# Side-chain swaps in a minibinder against the antitoxin HigA

The target was a HigA-family addiction module antidote protein from Betaproteobacteria, possibly a single domain of it: MRHPGTILREDVLPALDISPAEFAVRMGVSPQSVTDLLLEKCALSPEMALHIAAFLKTSPESWLNMQADMDRWSAT

The starting design was a minibinder of 76 residues: MTRRERRRAVERQFRLRREALVDRIGRIKRHVARVERAERAGRSTPAEIRAARAKLGAGLRYLRFLIDDYEATLRQ

Structure prediction before any mutation:
């Protein structure tokens, strides 16, 4: 099971050849919010999931479901 | 908008995103080939080869993610 931040850091951003800073600009969010997510320092919020889904044109549910699965795993 | 119209719009967007990513992966493959040729000629480093190959791997994993995301919408 992979944290949403890991997927963004290792797969998405390198495939698109964009930096974390540019990712933050494109989404209109703070660079610190992106950094915290990419380093897995925080959970993926619903607000952030909507920003990511809008930018990547994917469903926000996919991102939120990954975080929910992580939360259930951690809560044991 | 009807459920069928919404599903057709999702499918169209997926096809466009997939096609764009496949085209990008093709460009990454050409980049890898160029870096590998340059390394054999002494014009690039093993680190540059590793970086290029990592980007290709990321592209392929992101393509898998997009396909999985779309397939999840079909089960809704």
């Amino acid at each position: 099971m992979r944290h949403p931040g890991t997927i963004l850091r290792e797969d998405v951003l390198p495939a698109l050849d964009i930096s974390p800073a540019e990712f933050a600009v494109r989404m209109g969010v703070s660079p610190q919010s992106v950094t915290d997510l990419l380093l897995e320092k925080c959970a993926l919020s619903p607000e952030m999931a909507l920003h990511i889904a809008a930018f990547l044109k994917t469903s926000p549910e996919s991102w939120l479901n990954m975080q929910a699965d992580m939360d259930r795993w951690s809560a044991t | 908008m009807t459920r069928r119209e919404r599903r057709r719009a999702v499918e169209r967007q997926f096809r466009l995103r997939r096609e764009a990513l496949v085209d990008r992966i093709g460009r990454i493959k050409r980049h890898v080939a160029r870096v590998e040729r340059a390394e054999r000629a002494g014009r690039s480093t093993p680190a540059e080869i590793r970086a290029a190959r990592a980007k290709l791997g990321a592209g392929l994993r992101y393509l898998r993610f997009l396909i999985d995301d779309y397939e999840a919408t079909l089960r809704q």

The site joined two stretches of the target. One ran from E10 to D17, with acidic residues flanking the nonpolar V12, P14, A15 and L16, and with R2 nearby. The other held L56, the loop residues K57, T58 and S59, and the helical S62, W63 and M66. The binder faced this surface with two helices. At the start, its first helix contacted the target through Q13, R17 and R24, and its second through K55, A58, R61, Y62, F65 and D69.

All structures and binding effects here were model predictions, and experiments might show something different. Each design made one swap in the working design, meaning the best found up to that point, and was compared with it.

## A58G

Binder A58, on the second helix, rested against the target's D11, P14 and A15. Swapping it for glycine gave a large predicted gain, and this became the working design.

G58 only grazed the target's E10 and D11, but contacts appeared elsewhere. Binder R24 formed a salt bridge with target D17, binder K55 met target P14, and binder F65 reached target S62, while binder Y62 lost touch with target A15. Glycine usually costs a helix some stability, but here removing a methyl group probably let the binder settle into a better fit.

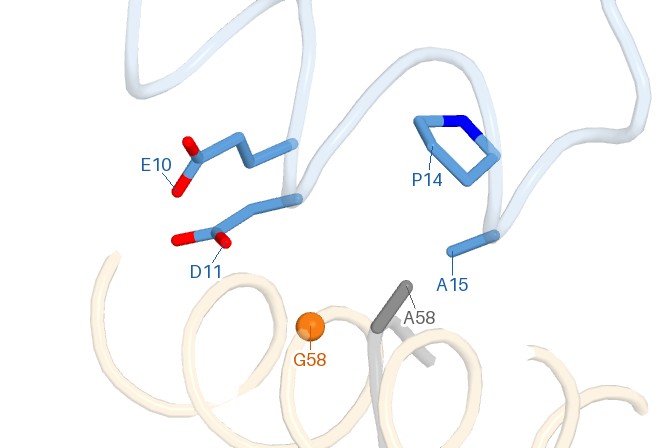
A58G beside target E10, D11, P14 and A15, with the old side chain in gray, the new one in orange and target residues in blue. Dashes in these pictures mark polar contacts in a single prediction; only those that persist from model to model count as bonds in the text.

## K55Q

On the same helix, binder K55 lay against target P14 and formed a salt bridge with target D17. With glutamine there, the design ranked far lower and was set aside.

Q55 kept only a faint contact with P14, and D17 lost its salt bridges to both this position and binder R24. Glutamine is polar but uncharged, so it cannot replace lysine in an ion pair. The lysine may also have helped hold the arrangement in which R24 reached D17.

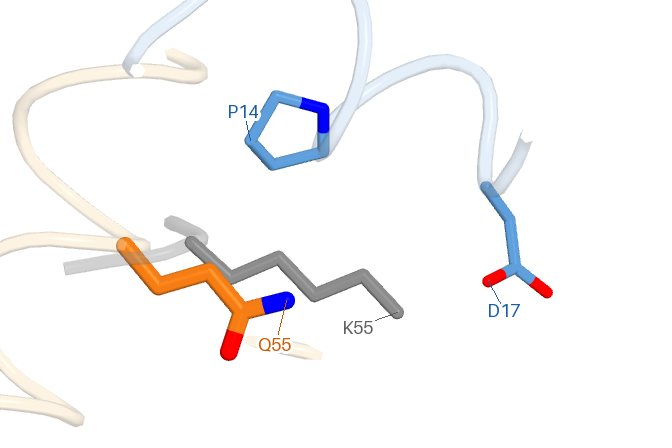
K55Q with target P14 and D17.

## G59L

Binder G59, also on the second helix, made only glancing contact with target D11 and A15. Leucine in its place was predicted to diminish binding sharply, so the glycine stayed.

The model could not place this variant on the target with confidence, leaving no new contacts to interpret. A plausible reason was crowding, since a glycine facing the target may leave too little room for a branched side chain.

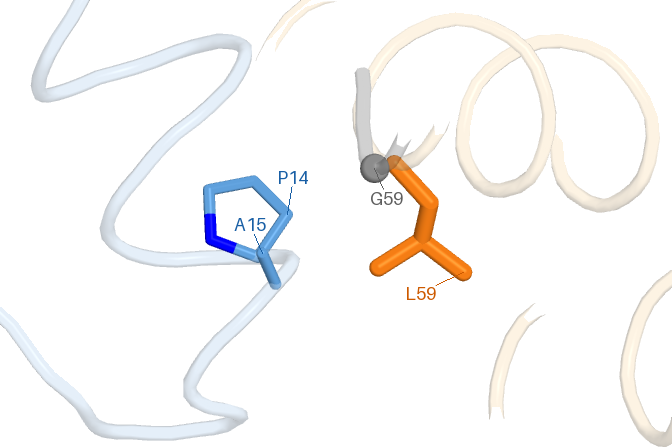
G59L near target P14 and A15.

## H31R

Binder H31 sat on the first helix and had no consistent contact with the target. The arginine variant was expected to be a much weaker binder and was not kept.

No reliable binding arrangement emerged. The contacts did not explain this, because the histidine had no steady interaction to lose.

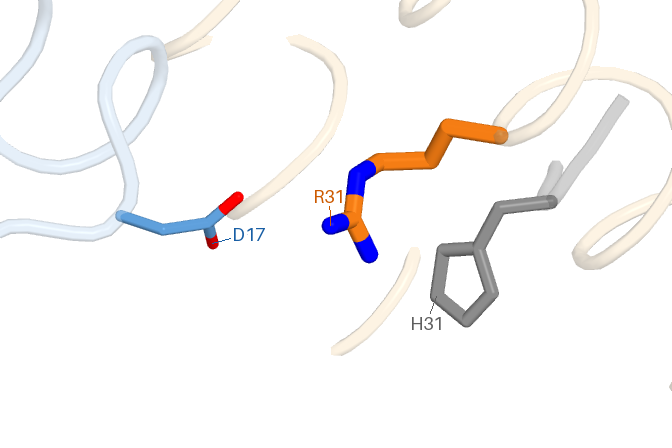
H31R near target D17, with the variant laid onto the earlier design's pose.

## F65I

From the second helix, binder F65 pressed against the target's S62, W63 and M66. Changing it to isoleucine brought a large predicted loss, and phenylalanine was retained.

The variant's position on the target was uncertain. Isoleucine is hydrophobic too, but it is shorter and branches close to the backbone. It probably could not reproduce the broad contact that a flat aromatic ring made with tryptophan and methionine.

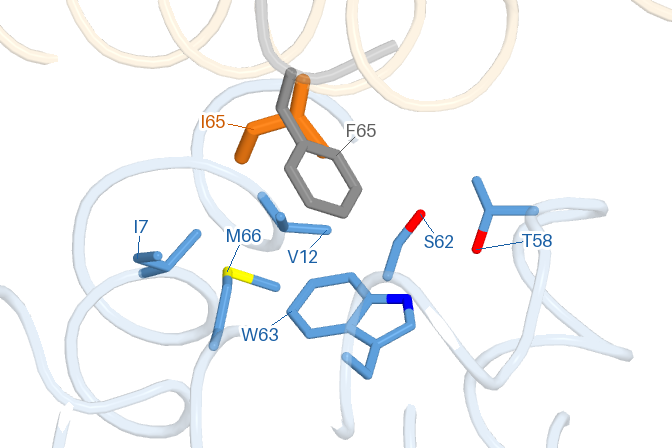
F65I among target I7, V12, T58, S62, W63 and M66.

## R17T

Binder R17, on the first helix, lay along target L56 and K57 and donated a hydrogen bond to the backbone of L56. Swapping it for threonine was predicted to boost binding. The working design now carried both A58G and R17T.

T17 just brushed L56 and K57, and the hydrogen bond was gone, so the contacts alone did not account for the gain. Perhaps it helped to remove a positive charge beside the target's K57, or to avoid pinning down a long, flexible side chain. A hydrogen bond in a model does not show that a residue is helpful overall.

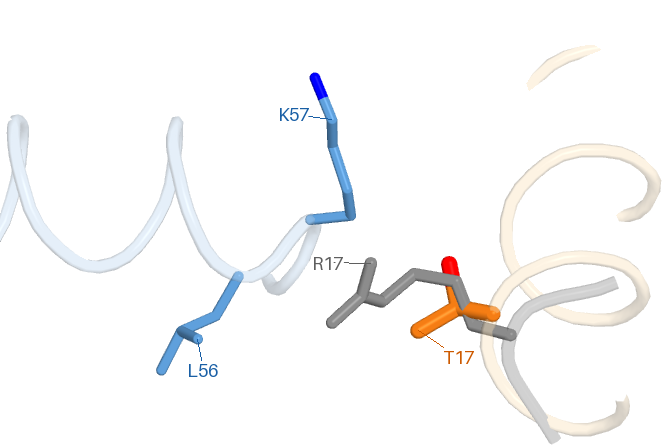
R17T beside target L56 and K57.

## H31R with T17 in place

Binder H31, which still had no steady partner on the target, was again swapped for arginine, this time alongside T17. The design ranked far below the working design, and histidine remained.

Once more the model found no dependable placement. The repeat suggested that the penalty did not depend on whether binder position 17 held arginine or threonine, but its cause stayed unclear.

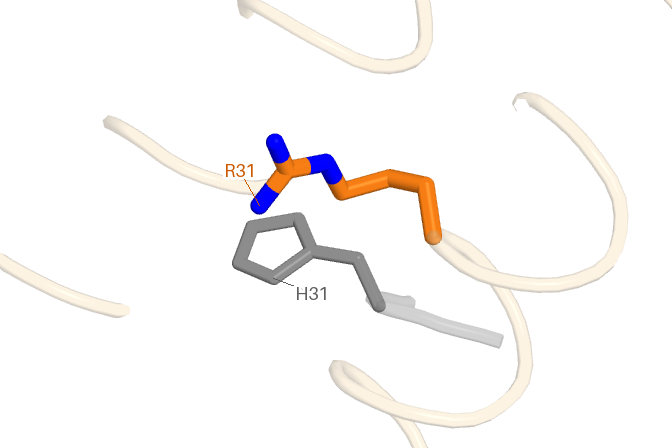
H31R laid onto the earlier design's pose, with no target residue close enough to be drawn.

## Q13W

Binder Q13, on the first helix, leaned on target K57. Tryptophan at this position was expected to make a far weaker binder, and the swap was dropped.

The complex could not be modelled with confidence. An indole ring can sit favorably against lysine, but it needs the right space and angle. Beside this target loop, it may have been too bulky and rigid to replace a flexible polar side chain.

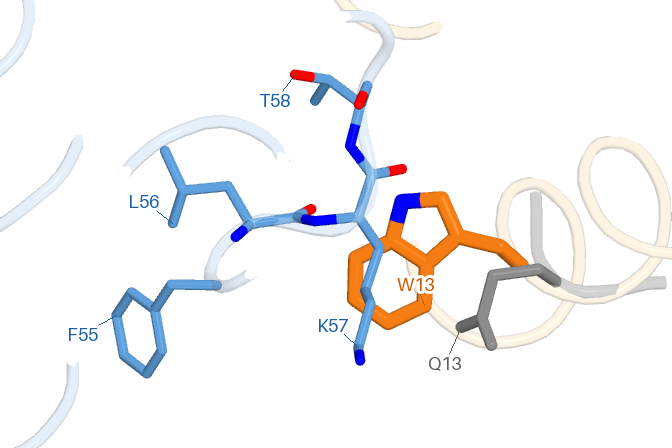
Q13W near target F55, L56, K57 and T58, with the variant laid onto the earlier design's pose.

## F65R

Binder F65, still in contact with target S62, W63 and M66, was swapped for arginine. The predicted loss was large, and the working design was unchanged.

This variant also lacked a trustworthy pose. Arginine has reach, but burying its charge against a largely nonpolar patch would be costly. Together with the isoleucine result, this suggested that the patch wanted both the shape and the nonpolar character of phenylalanine.

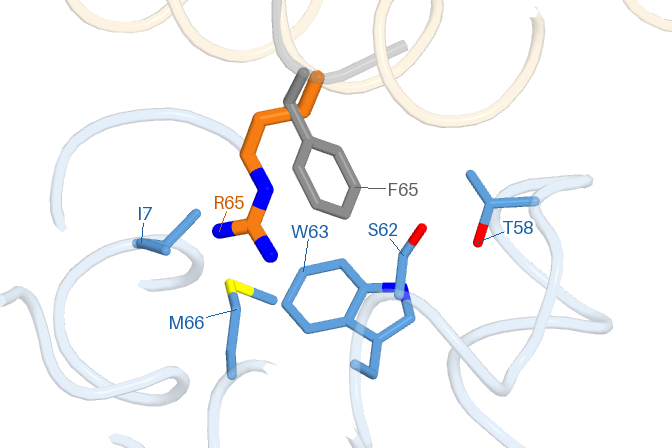
F65R among target I7, T58, S62, W63 and M66, with the variant laid onto the earlier design's pose.

## D69F

Further along the second helix, binder D69 nestled against target T58, S59 and S62. It made hydrogen bonds to both serines, including the backbone of S59. Phenylalanine here ranked far lower and was discarded.

No convincing placement was found. Aspartate is well suited to accepting hydrogen bonds from backbone amides and serine hydroxyls where a loop enters a helix. Phenylalanine can accept none of these in the same way, and probably crowded the polar groups it left unpaired.

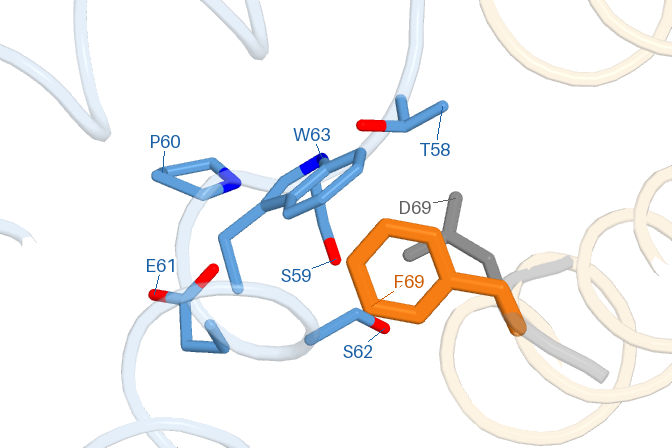
D69F beside target T58, S59, S62 and W63, with the variant laid onto the earlier design's pose.

## G58A

Binder G58 lightly touched target E10 and D11, and this swap restored the original alanine. It was predicted to diminish binding greatly, so glycine was kept.

A58 sat against target D11 and P14. Meanwhile binder R24 lost its salt bridge to target D17, binder K55 left target P14, and binder F65 left target S62. These were the very contacts that glycine had brought, which supported the idea that a methyl group here held the binder away from its better fit.

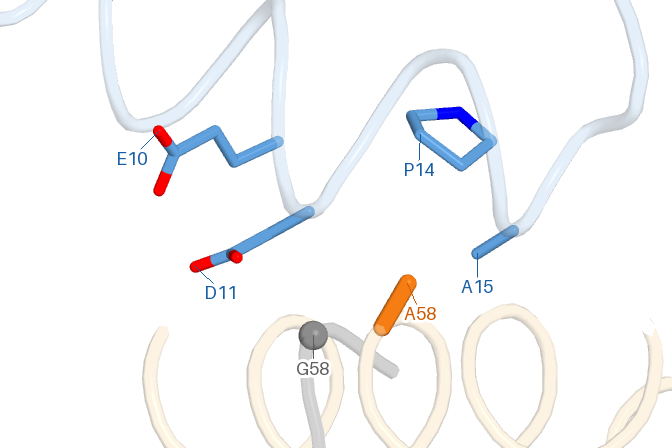
G58A with target E10, D11, P14 and A15.

## G58S

The same binder glycine, at the edge of contact with target E10 and D11, was swapped for serine. This design ranked lower and was not carried forward.

S58 touched target D11 and P14 and formed a hydrogen bond to the backbone of target E10. Yet binder R24, K55 and F65 lost the same contacts as with alanine. The new hydrogen bond may have repaid part of the cost of a side chain, which would explain why the drop was milder.

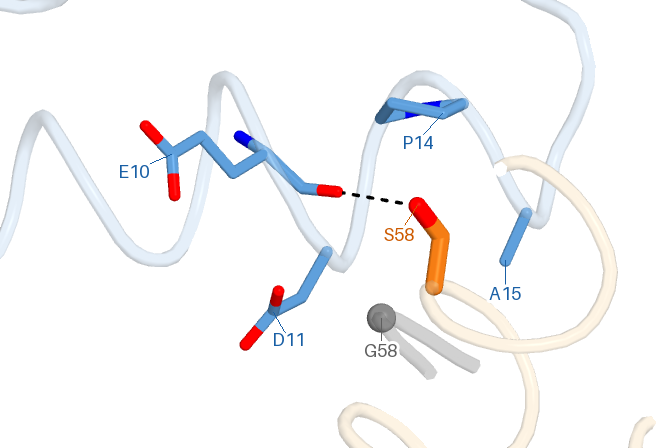
G58S with target E10, D11, P14 and A15.

## R61L

Binder R61, on the second helix, lay against target D11 and formed a salt bridge with it, while also sitting near the positive charge of target R2. Swapping it for leucine produced a large predicted loss, and arginine stayed.

The variant had no well-defined place on the target. Leucine would remove any repulsion from R2, but would also leave D11 facing a hydrocarbon. The salt bridge was apparently worth more than the nearby like charge cost.

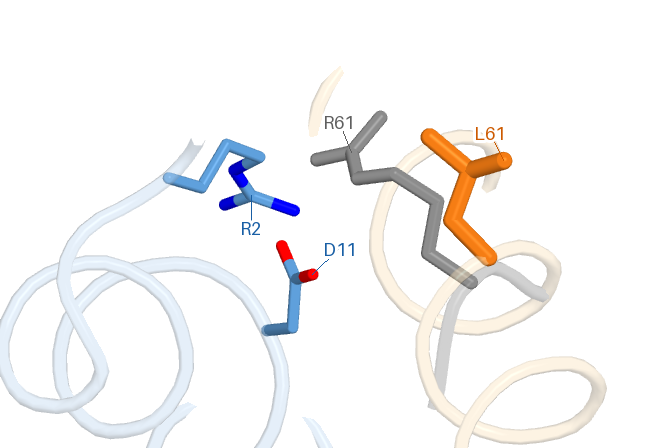
R61L near target R2 and D11, with the variant laid onto the earlier design's pose.

## R24Q

From the first helix, binder R24 covered target A15 and L16, made a hydrogen bond to the L16 backbone and paired with D17. The glutamine variant was expected to bind much more weakly and was passed over.

Q24 only skimmed A15 and L16, and other contacts shifted. Binder Q13 moved from target K57 to S59, and binder D69 no longer packed against target S62. Target K57 gained a contact with binder L16 and a salt bridge with binder E19, but these did not make up the difference. Arginine's length and charge probably both mattered, letting it cross the nonpolar residues to reach the acid.

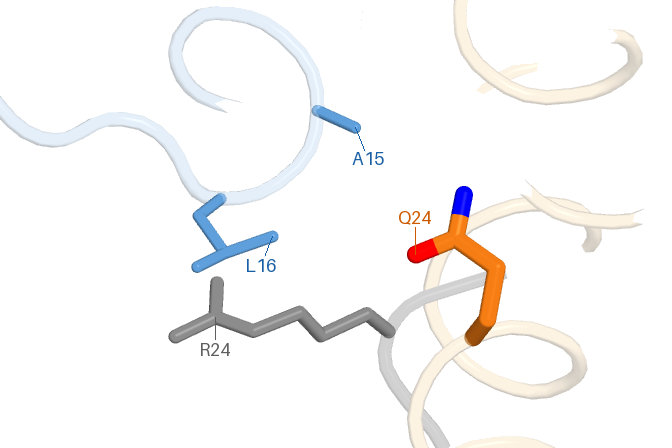
R24Q beside target A15 and L16, with the old binder laid onto the new pose.

## L66F

Binder L66, on the second helix, had a marginal contact with target T58. With phenylalanine, the design ranked about the same, and the working design kept leucine.

F66 made fuller contact with T58. The position evidently had room for a ring, but extra packing against a small, partly polar loop residue seemed to offer little.

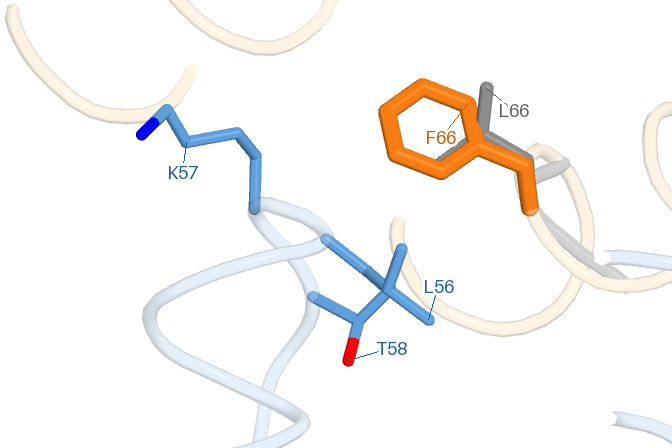
L66F near target L56, K57 and T58.

## I28W

Binder I28, on the first helix, rested on target A15 in the working design. Tryptophan there was predicted to diminish binding severely and was not adopted.

The model gave no secure pose for the variant. Isoleucine appeared to fit closely against the small alanine, and the much larger indole may have forced the helices apart.

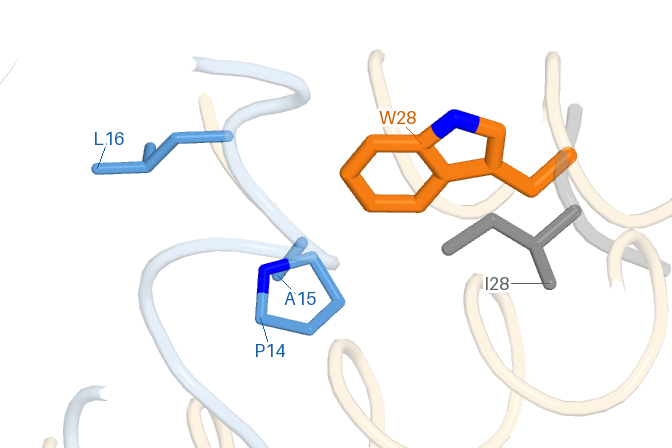
I28W near target P14, A15 and L16.

## G58N

Binder G58, with its light touch on target E10 and D11, was swapped for asparagine. The result was a large predicted loss, and glycine was again retained.

This complex was too uncertain for its contacts to be read. Asparagine can form hydrogen bonds, as serine did, but is bulkier. Every side chain tried here fared worse than glycine, consistent with a spot where the binder needed to approach very closely.

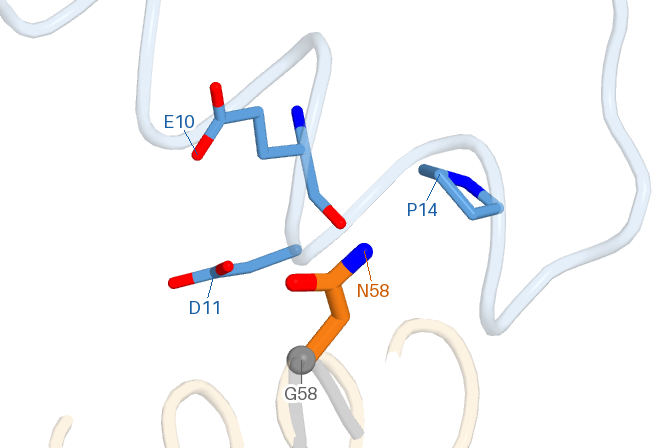
G58N near target E10, D11 and P14, with the variant laid onto the earlier design's pose.

## I28V

Binder I28, in contact with target A15, was shortened by one carbon to valine. The design ranked far lower, so isoleucine remained.

V28 had no consistent contact with the target and was probably too short to reach A15. With tryptophan also disfavored, the position seemed to tolerate only a narrow range of sizes.

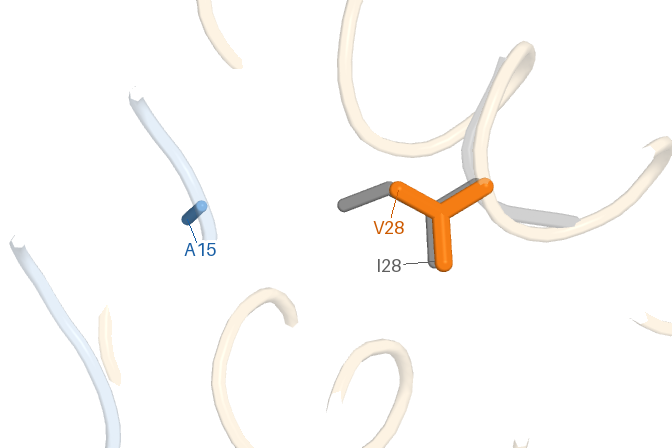
I28V beside target A15.

## The final design

The best design overall carried A58G and R17T. It ranked far higher than the start, and its interface was predicted with confidence.

Final sequence: MTRRERRRAVERQFRLTREALVDRIGRIKRHVARVERAERAGRSTPAEIRAARAKLGGGLRYLRFLIDDYEATLRQ

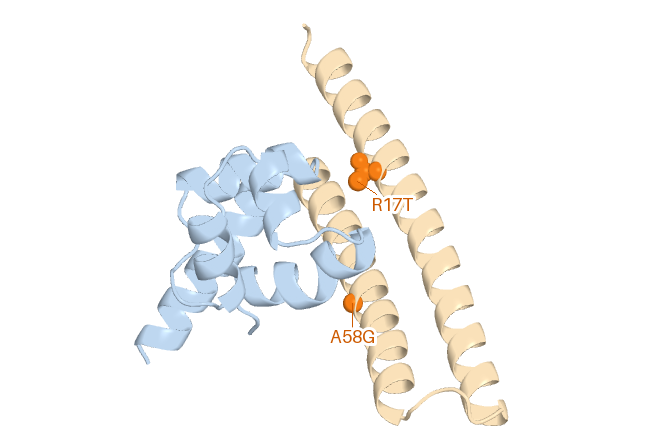
The whole final complex, with the target in pale blue, the binder in pale orange and the side chains that differ from the start as orange spheres.

## What this target wants from a binder

The predictions favor positive side chains facing the target's acids: binder R24 and K55 at D17, and binder R61 at D11. The uncharged replacements tried at these positions all brought large predicted losses. Against the target's S59 and S62, they favor a compact hydrogen-bond acceptor, supplied by binder D69, over an aromatic ring.

At the nonpolar patches, the predictions favor matched shapes: phenylalanine at binder position 65 against target W63 and M66, and isoleucine at 28 against target A15. Binder Y62 also packed against target V12 and L16, though no swap tested its importance.

Where the second helix passes target D11, P14 and A15, the predictions favor leaving room, with glycine at binder position 58 and glycine over leucine at 59. Near target K57, they favor threonine over arginine at binder position 17 and glutamine over tryptophan at 13. They also disfavor arginine at 31, for unclear reasons. Throughout, an added contact was no guarantee of a predicted gain, and the largest improvement came from removing a side chain, apparently so that others could reach their partners.